# Mutational analysis of a nanobody designed against thioredoxin

Target, a thioredoxin from the Terrabacteria group: MIKHTTNLNEFNELIKEGTVLVDFFASWCGPCKMIGPVLEEIDANKETTASIVKVDVDQAREIAMQYRIQVIPTLILFKNGSAVKKESGFMNKSRLLDFIEK

Starting nanobody: EVQLVESGGGLVQAGGSLRLSCAASGRTSRIDEMGWFRQAPGKERTFVARIKMNSDSTYYADSVKGRFTISRDNAKNTVYLQMNSLKPEDTAIYYCAALEDLGGLSYRVYWGQGTQVTVSS

Structure prediction before any mutation:
Amino acid sequence: MIKHTTNLNEFNELIKEGTVLVDFFASWCGPCKMIGPVLEEIDANKETTASIVKVDVDQAREIAMQYRIQVIPTLILFKNGSAVKKESGFMNKSRLLDFIEK
Amino acid sequence: EVQLVESGGGLVQAGGSLRLSCAASGRTSRIDEMGWFRQAPGKERTFVARIKMNSDSTYYADSVKGRFTISRDNAKNTVYLQMNSLKPEDTAIYYCAALEDLGGLSYRVYWGQGTQVTVSS
């Protein structure tokens, strides 16, 4: 299930354990949200064991500043609380699965 | 690089009007959309209004429809927020934001420093 958060403390708990993919997006930018449906497909079909978290950078300014998010969409992969990969821009499903698994 | 500077905030009585300005400077030719957000004390930042820079398409939060109008002057790289029939609930720091189109469905987000609007009852 895809979680949404705007609170830094909640965010830190969500990324604390396991593999967590975080999608930083802006709700007011329609084209930059095109990755959302791809994430929903991956989650609905259970194509990864990673947790998926979405963060609206306009509402979650503390989180966005901490990770220096300047470009949307930006994806960060966390493993046990540590950011291990960061990439910006649209990704299709195949590329997203590679980002998560590799 | 784009810099956004807000102005026009201040103290106003309920029922009054204010006009906010946001001037964009730097490499503004790729700015696709600009908008206004606001943050009341102890609250999350919330959307107010946005305008597409090339089509005059606008969108407003329900709480401000009919009272606020966003507009633009592309020659000055400036957007405006005309705020009429102000209520104490409109009290907040108002932030200008811009989306730079980077291609490939990616965008850079810019924020201004904010301007305070206080509406007294």

The site centred on the target's Trp28–Cys32 segment and Gln70–Ile72 loop. Target Trp28 was surrounded by binder Glu33, Phe37, Arg50, Ala97 and Leu99. In the binder's third hypervariable loop (CDR3), Tyr107 and Val109 formed backbone hydrogen bonds with target Ile72 and Gln70, respectively. Numbering is sequential along each chain, rather than by antibody convention.

All structures and effects on binding were computed, not measured. Each variant was compared with the baseline, the best design up to that point.

## 1. Arginine 50 to tryptophan

With tryptophan at position 50, the binder was predicted to fall far below the baseline. Arg50, in CDR2, had rested against target Trp28, whereas the variant could not be placed reliably. A second bulky ring may not have fitted there.

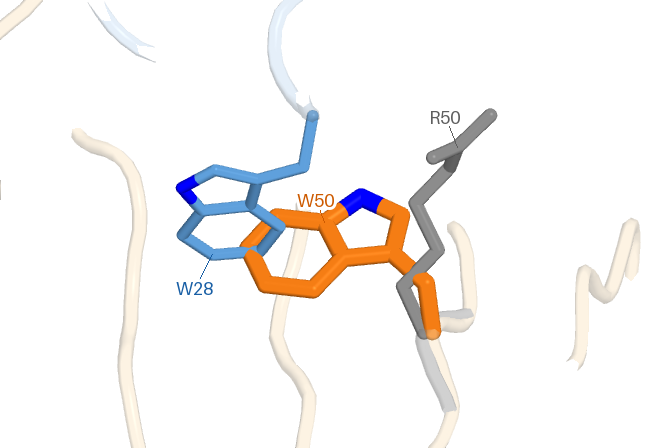
Arginine 50 to tryptophan beside target Trp28, overlaid on the earlier pose, with the old side chain gray, the new orange and the target blue. Here and below, any dashes link polar atoms that lie close in one sampled model; the text goes by what most predictions agree on, which may be fewer bonds.

## 2. Tyrosine 107 to aspartate

This mutation raised predicted affinity and was carried forward. Aspartate kept the backbone bond to target Ile72 and the contacts with Cys29 and Pro31, but not Cys32; binder Leu105 also left target Pro31. Improvement despite these losses suggested that the large ring suited this position poorly.

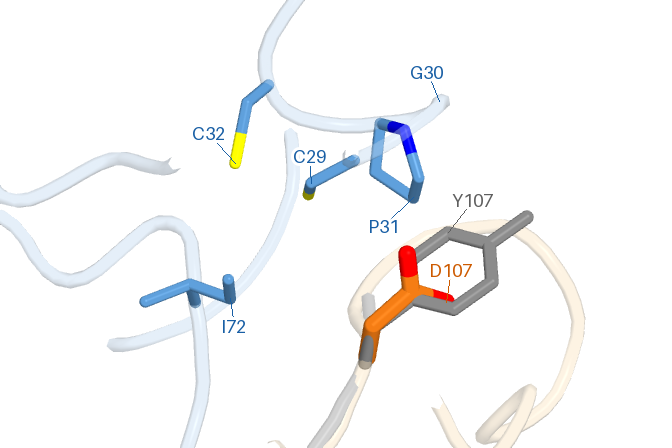
Tyrosine 107 to aspartate, with target Cys29–Cys32 and Ile72.

## 3. Serine 106 to isoleucine

When isoleucine occupied position 106, the modelled hold loosened. Serine had only grazed the target, while isoleucine pressed against its Val71, Ser88 and Gly89. Binder Arg108 replaced Leu102 against target Val71, suggesting that the added bulk disturbed the loop.

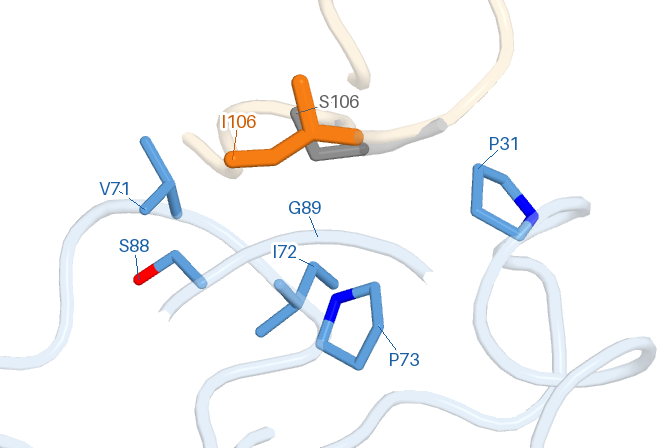
Serine 106 to isoleucine, with target Val71, Ser88 and Gly89.

## 4. Serine 106 to aspartate

Carrying aspartate here, the binder was predicted to bind far less readily. Serine's glancing contacts gave way to packing against target Val71 and Gly89. Neither offers a positive charge, so partly burying the carboxylate was probably costly.

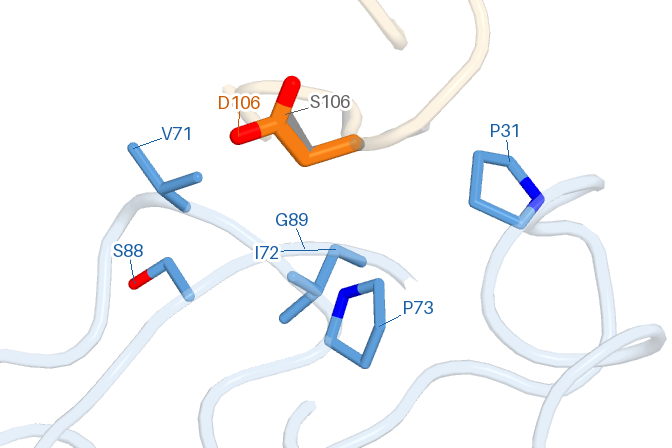
Serine 106 to aspartate, with target Val71 and Gly89.

## 5. Leucine 105 to serine

The Ser105 variant was expected to bind about as well as the baseline, and leucine stayed. Packing against target Phe90 disappeared, but the backbone hydrogen bond to it survived, implying that the side chain added little.

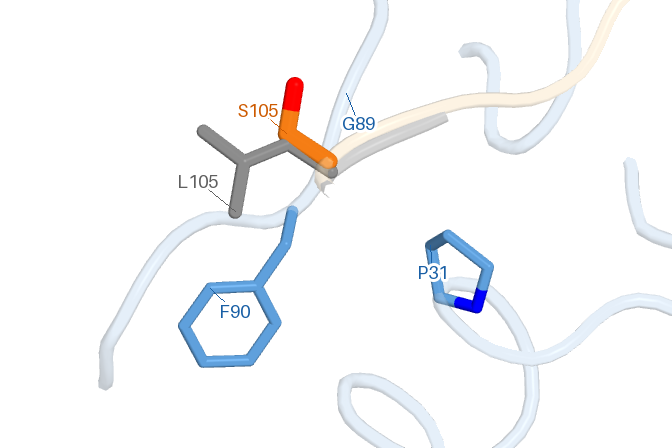
Leucine 105 to serine, with target Pro31, Gly89 and Phe90.

## 6. Serine 106 to alanine

With alanine at position 106, the binder outperformed the baseline in the model and replaced it. Like serine, alanine only brushed target Pro31, Val71, Ile72, Pro73 and Gly89. Removing a hydroxyl without adding bulk plausibly suited this confined, largely nonpolar space.

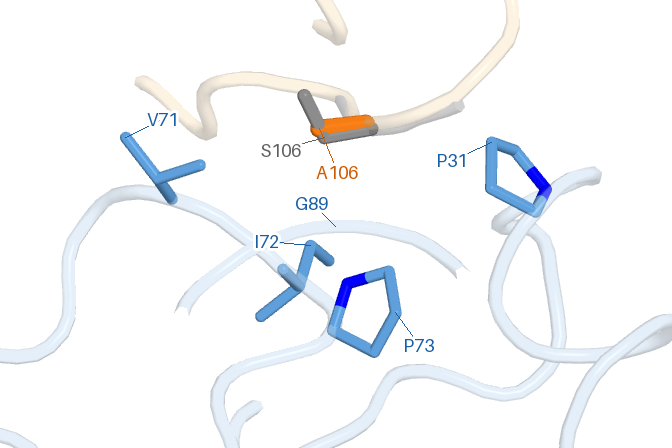
Serine 106 to alanine, with target Pro31, Val71–Pro73 and Gly89.

## 7. Arginine 30 to isoleucine

This CDR1 mutation lowered predicted affinity. Neither residue touched the target consistently, so the contacts did not explain the loss.

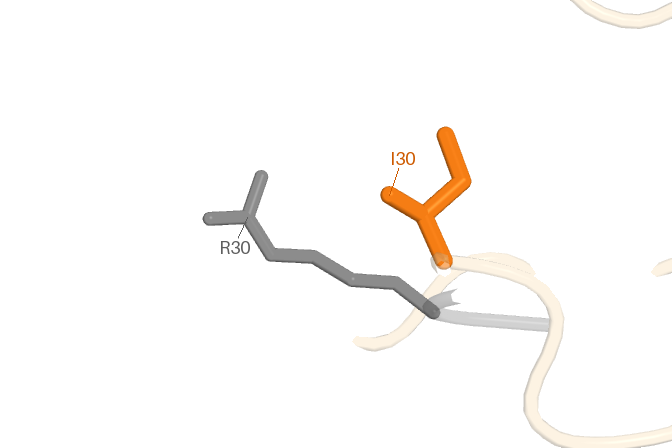
Arginine 30 to isoleucine, with no target residue near enough to draw.

## 8. Leucine 105 to tyrosine

When tyrosine was present at position 105, the computed hold stayed about the same, and leucine was retained. Both residues lay against target Phe90 and bonded to its backbone. As with serine, side-chain identity appeared to matter little.

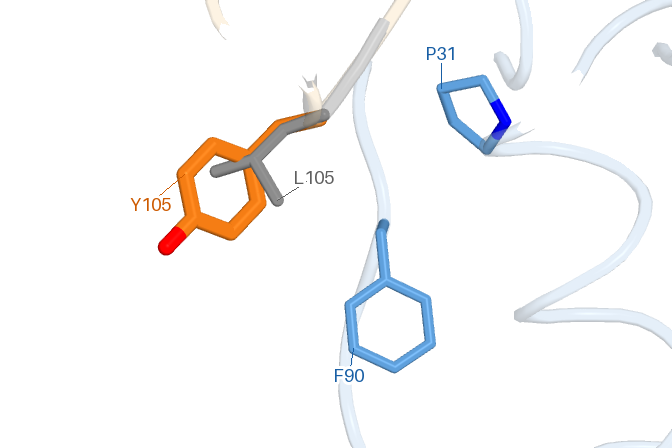
Leucine 105 to tyrosine, with target Pro31 and Phe90.

## 9. Leucine 99 to methionine, glycine 104 to arginine and arginine 108 to asparagine

Bearing these mutations, the binder was predicted to bind far less readily. In the baseline, Leu99 met target Trp28, Gly104 skimmed target Pro31, and Arg108 lay against target Gln70. No dependable pose emerged for the variant, and no single mutation could be blamed.

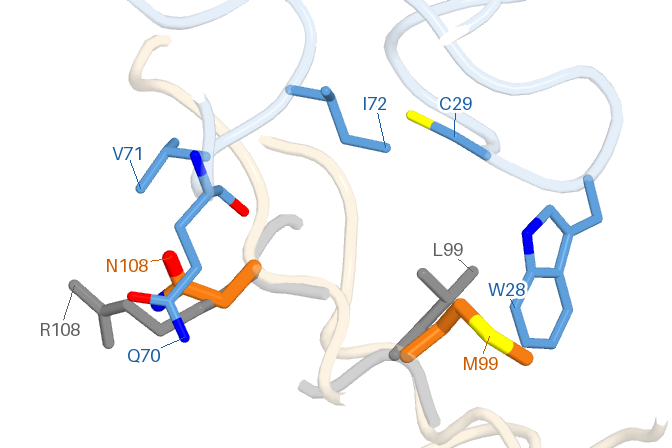
Leucine 99 to methionine and arginine 108 to asparagine, overlaid on the earlier pose, with target Trp28 and Gln70.

## 10. Leucine 99 to phenylalanine

The Phe99 variant was expected to bind far less tightly than the baseline. Leucine had packed against target Trp28; with phenylalanine, the binder's placement became uncertain. Hydrophobicity alone seemed insufficient, perhaps because a rigid ring could not reproduce leucine's fit.

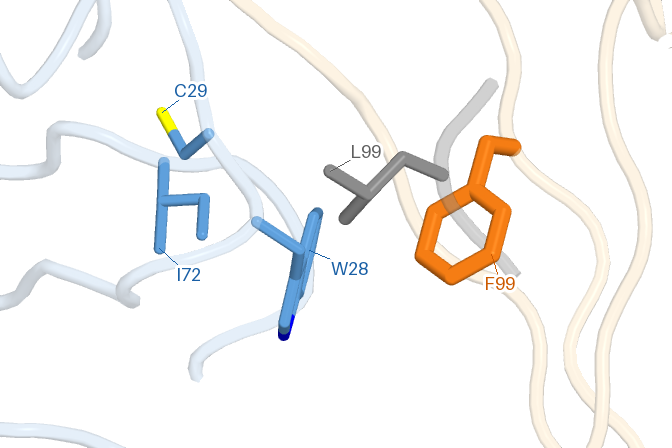
Leucine 99 to phenylalanine, with target Trp28, Cys29 and Ile72.

## 11. Leucine 102 to tyrosine

With tyrosine at position 102, the binder was predicted to underperform the baseline. Both residues contacted target Val71, so no lost contact accounted for the drop. That small hydrophobic partner may have favored leucine over a larger, more polar ring.

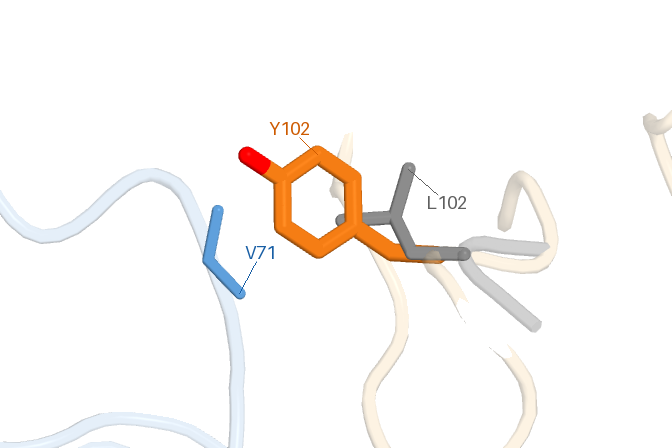
Leucine 102 to tyrosine, with target Val71.

## 12. Leucine 99 to alanine, alanine 106 to isoleucine and arginine 108 to lysine

Together these mutations sharply lowered predicted affinity. Leu99 and Arg108 had contacted target Trp28 and Gln70, respectively, and Ala106 had sat lightly against the target; the variant had no reliable pose. Isoleucine 106 had already been unfavorable alone, but each mutation's share here was unresolved.

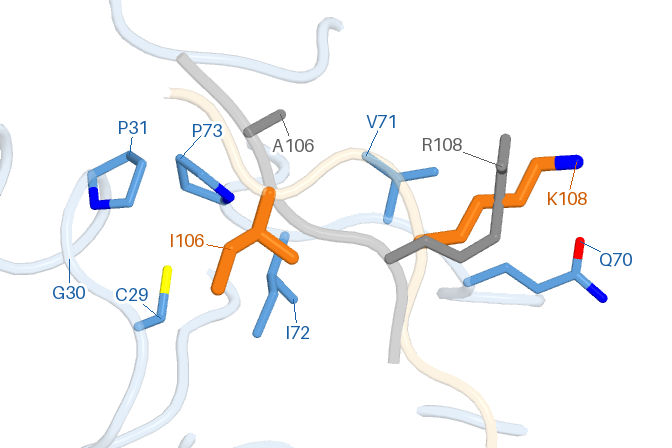
Alanine 106 to isoleucine and arginine 108 to lysine, with target Pro31 and Gln70–Pro73.

## 13. Tyrosine 110 to aspartate

When aspartate occupied position 110, the modelled hold weakened. Tyrosine's faint contact with target Gln70 vanished, although binder Arg108 gained a hydrogen bond to that residue. These changes did not clearly explain the decline.

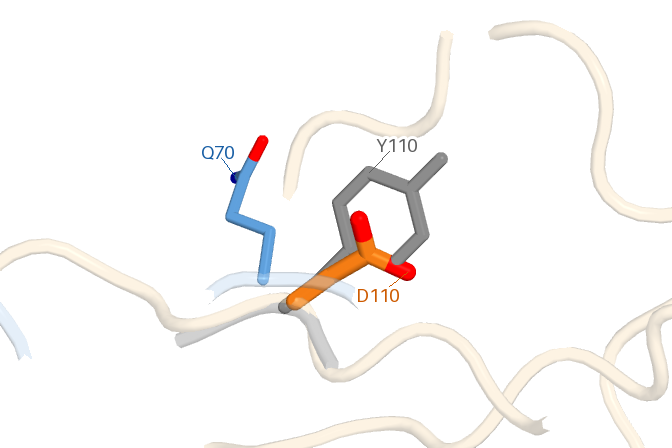
Tyrosine 110 to aspartate, with target Gln70.

## 14. Aspartate 107 to glutamate

Given glutamate here, the binder was predicted to bind much as before, and aspartate remained. The longer side chain lost target Cys29 but still met Pro31, and the backbone bond to target Ile72 persisted, which apparently sufficed.

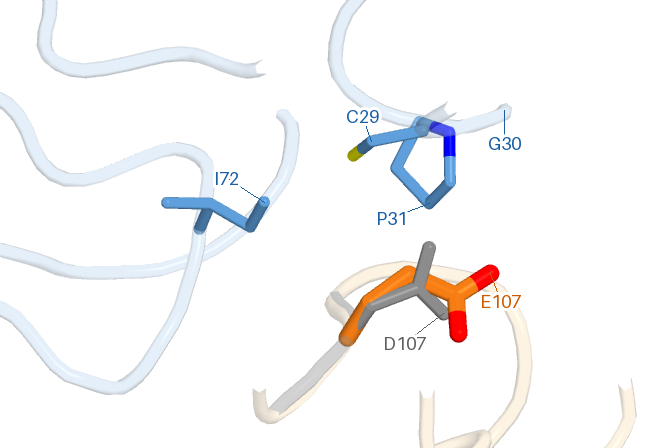
Aspartate 107 to glutamate, with target Cys29–Pro31 and Ile72.

## 15. Alanine 98 to tyrosine

The Tyr98 variant was expected to bind far less tightly than the baseline. Alanine had grazed target Trp28, whereas tyrosine found no steady partner. Binder Trp111 shifted from target Asp58 and Arg61 to Val57, and binder Arg50 moved away from the similarly charged target Lys33. The bulk probably changed how the binder sat, outweighing any relief from repulsion.

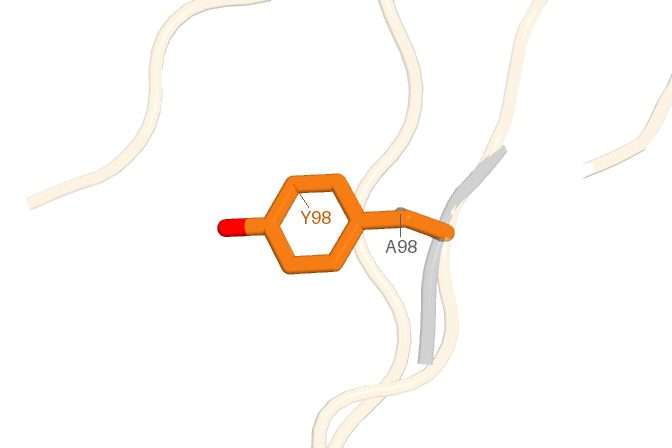
Alanine 98 to tyrosine, with the old binder overlaid on the new pose and no target residue near enough to draw.

## 16. Asparagine 54 to arginine, aspartate 56 to proline and aspartate 107 to isoleucine

With these mutations in place, the binder was predicted to outperform the baseline, and all were carried forward. Ile107 kept aspartate's contacts and added target Trp28, a plausible partner for a hydrophobic side chain. Positions 54 and 56, in CDR2, had no steady target contact before or after.

In the binder's framework, Gln39 and Tyr95 gained hydrogen bonds to target Arg61, and Arg45 formed a salt bridge with target Asp58. Binder Glu33, Phe37 and Glu44 lost contact with target Trp28, Asp58 and Thr6, respectively. The gain could not be assigned to any one mutation.

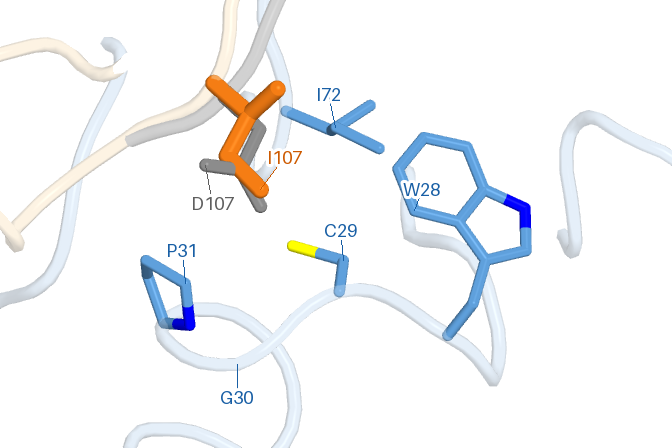
Aspartate 107 to isoleucine, with target Trp28–Pro31 and Ile72.

## 17. Alanine 106 to tyrosine

This mutation greatly reduced predicted affinity. Alanine had fitted beside target Pro31, Val71–Pro73 and Gly89, but the variant could not be positioned with confidence, consistent with a space too small for a ring.

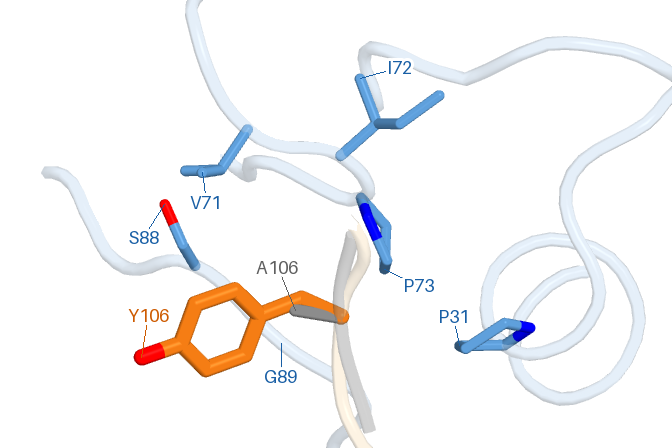
Alanine 106 to tyrosine, with target Pro31, Val71–Pro73, Ser88 and Gly89.

## 18. Glycine 104 to phenylalanine

Carrying phenylalanine here, the binder was predicted to bind far less readily. Glycine had skimmed target Pro31; phenylalanine instead brushed target Ser88–Phe90. Binder Leu105 gained target Pro31 and Met34, but binder Tyr95, Ile107 and Arg108 lost target Arg61, Trp28 and Gln70, respectively. The loop may have needed glycine's small size or flexibility.

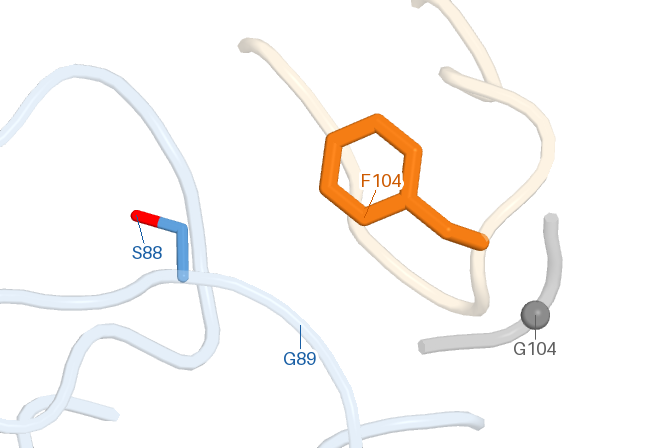
Glycine 104 to phenylalanine beside target Ser88 and Gly89, with the old binder overlaid on the new pose.

## Final design and target preferences

Variant 16 was the best overall, with predicted binding far better than at the start. It combined asparagine 54 to arginine, aspartate 56 to proline, serine 106 to alanine and tyrosine 107 to isoleucine, and its interface was modelled with confidence.

Final nanobody: EVQLVESGGGLVQAGGSLRLSCAASGRTSRIDEMGWFRQAPGKERTFVARIKMRSPSTYYADSVKGRFTISRDNAKNTVYLQMNSLKPEDTAIYYCAALEDLGGLAIRVYWGQGTQVTVSS

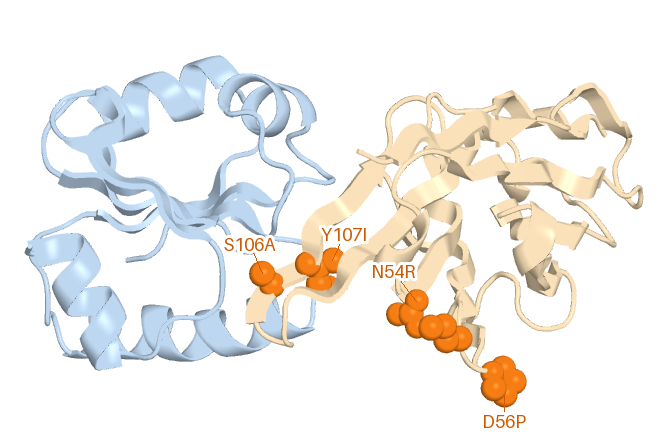
The final complex, with the target pale blue, the binder pale orange and side chains that differ from the start as orange spheres.

The predictions favored a CDR3 whose backbone bonded to target Phe90, Ile72 and Gln70 through positions 105, 107 and 109. Hydrophobic binder residues Phe37, Leu99, Ile107 and Val109 surrounded target Trp28, while polar framework residues engaged target Asp58, Gln59 and Arg61.

On the binder, position 106 did best with small, nonpolar alanine. Position 107 accepted acidic residues or, alongside the CDR2 mutations, isoleucine, and position 105 tolerated both serine and tyrosine. The predictions favored keeping leucines 99 and 102, arginines 30 and 50, and Tyr110. They disfavored aromatic replacements at positions 50, 98, 99, 102, 104 and 106, as well as isoleucine or aspartate at 106.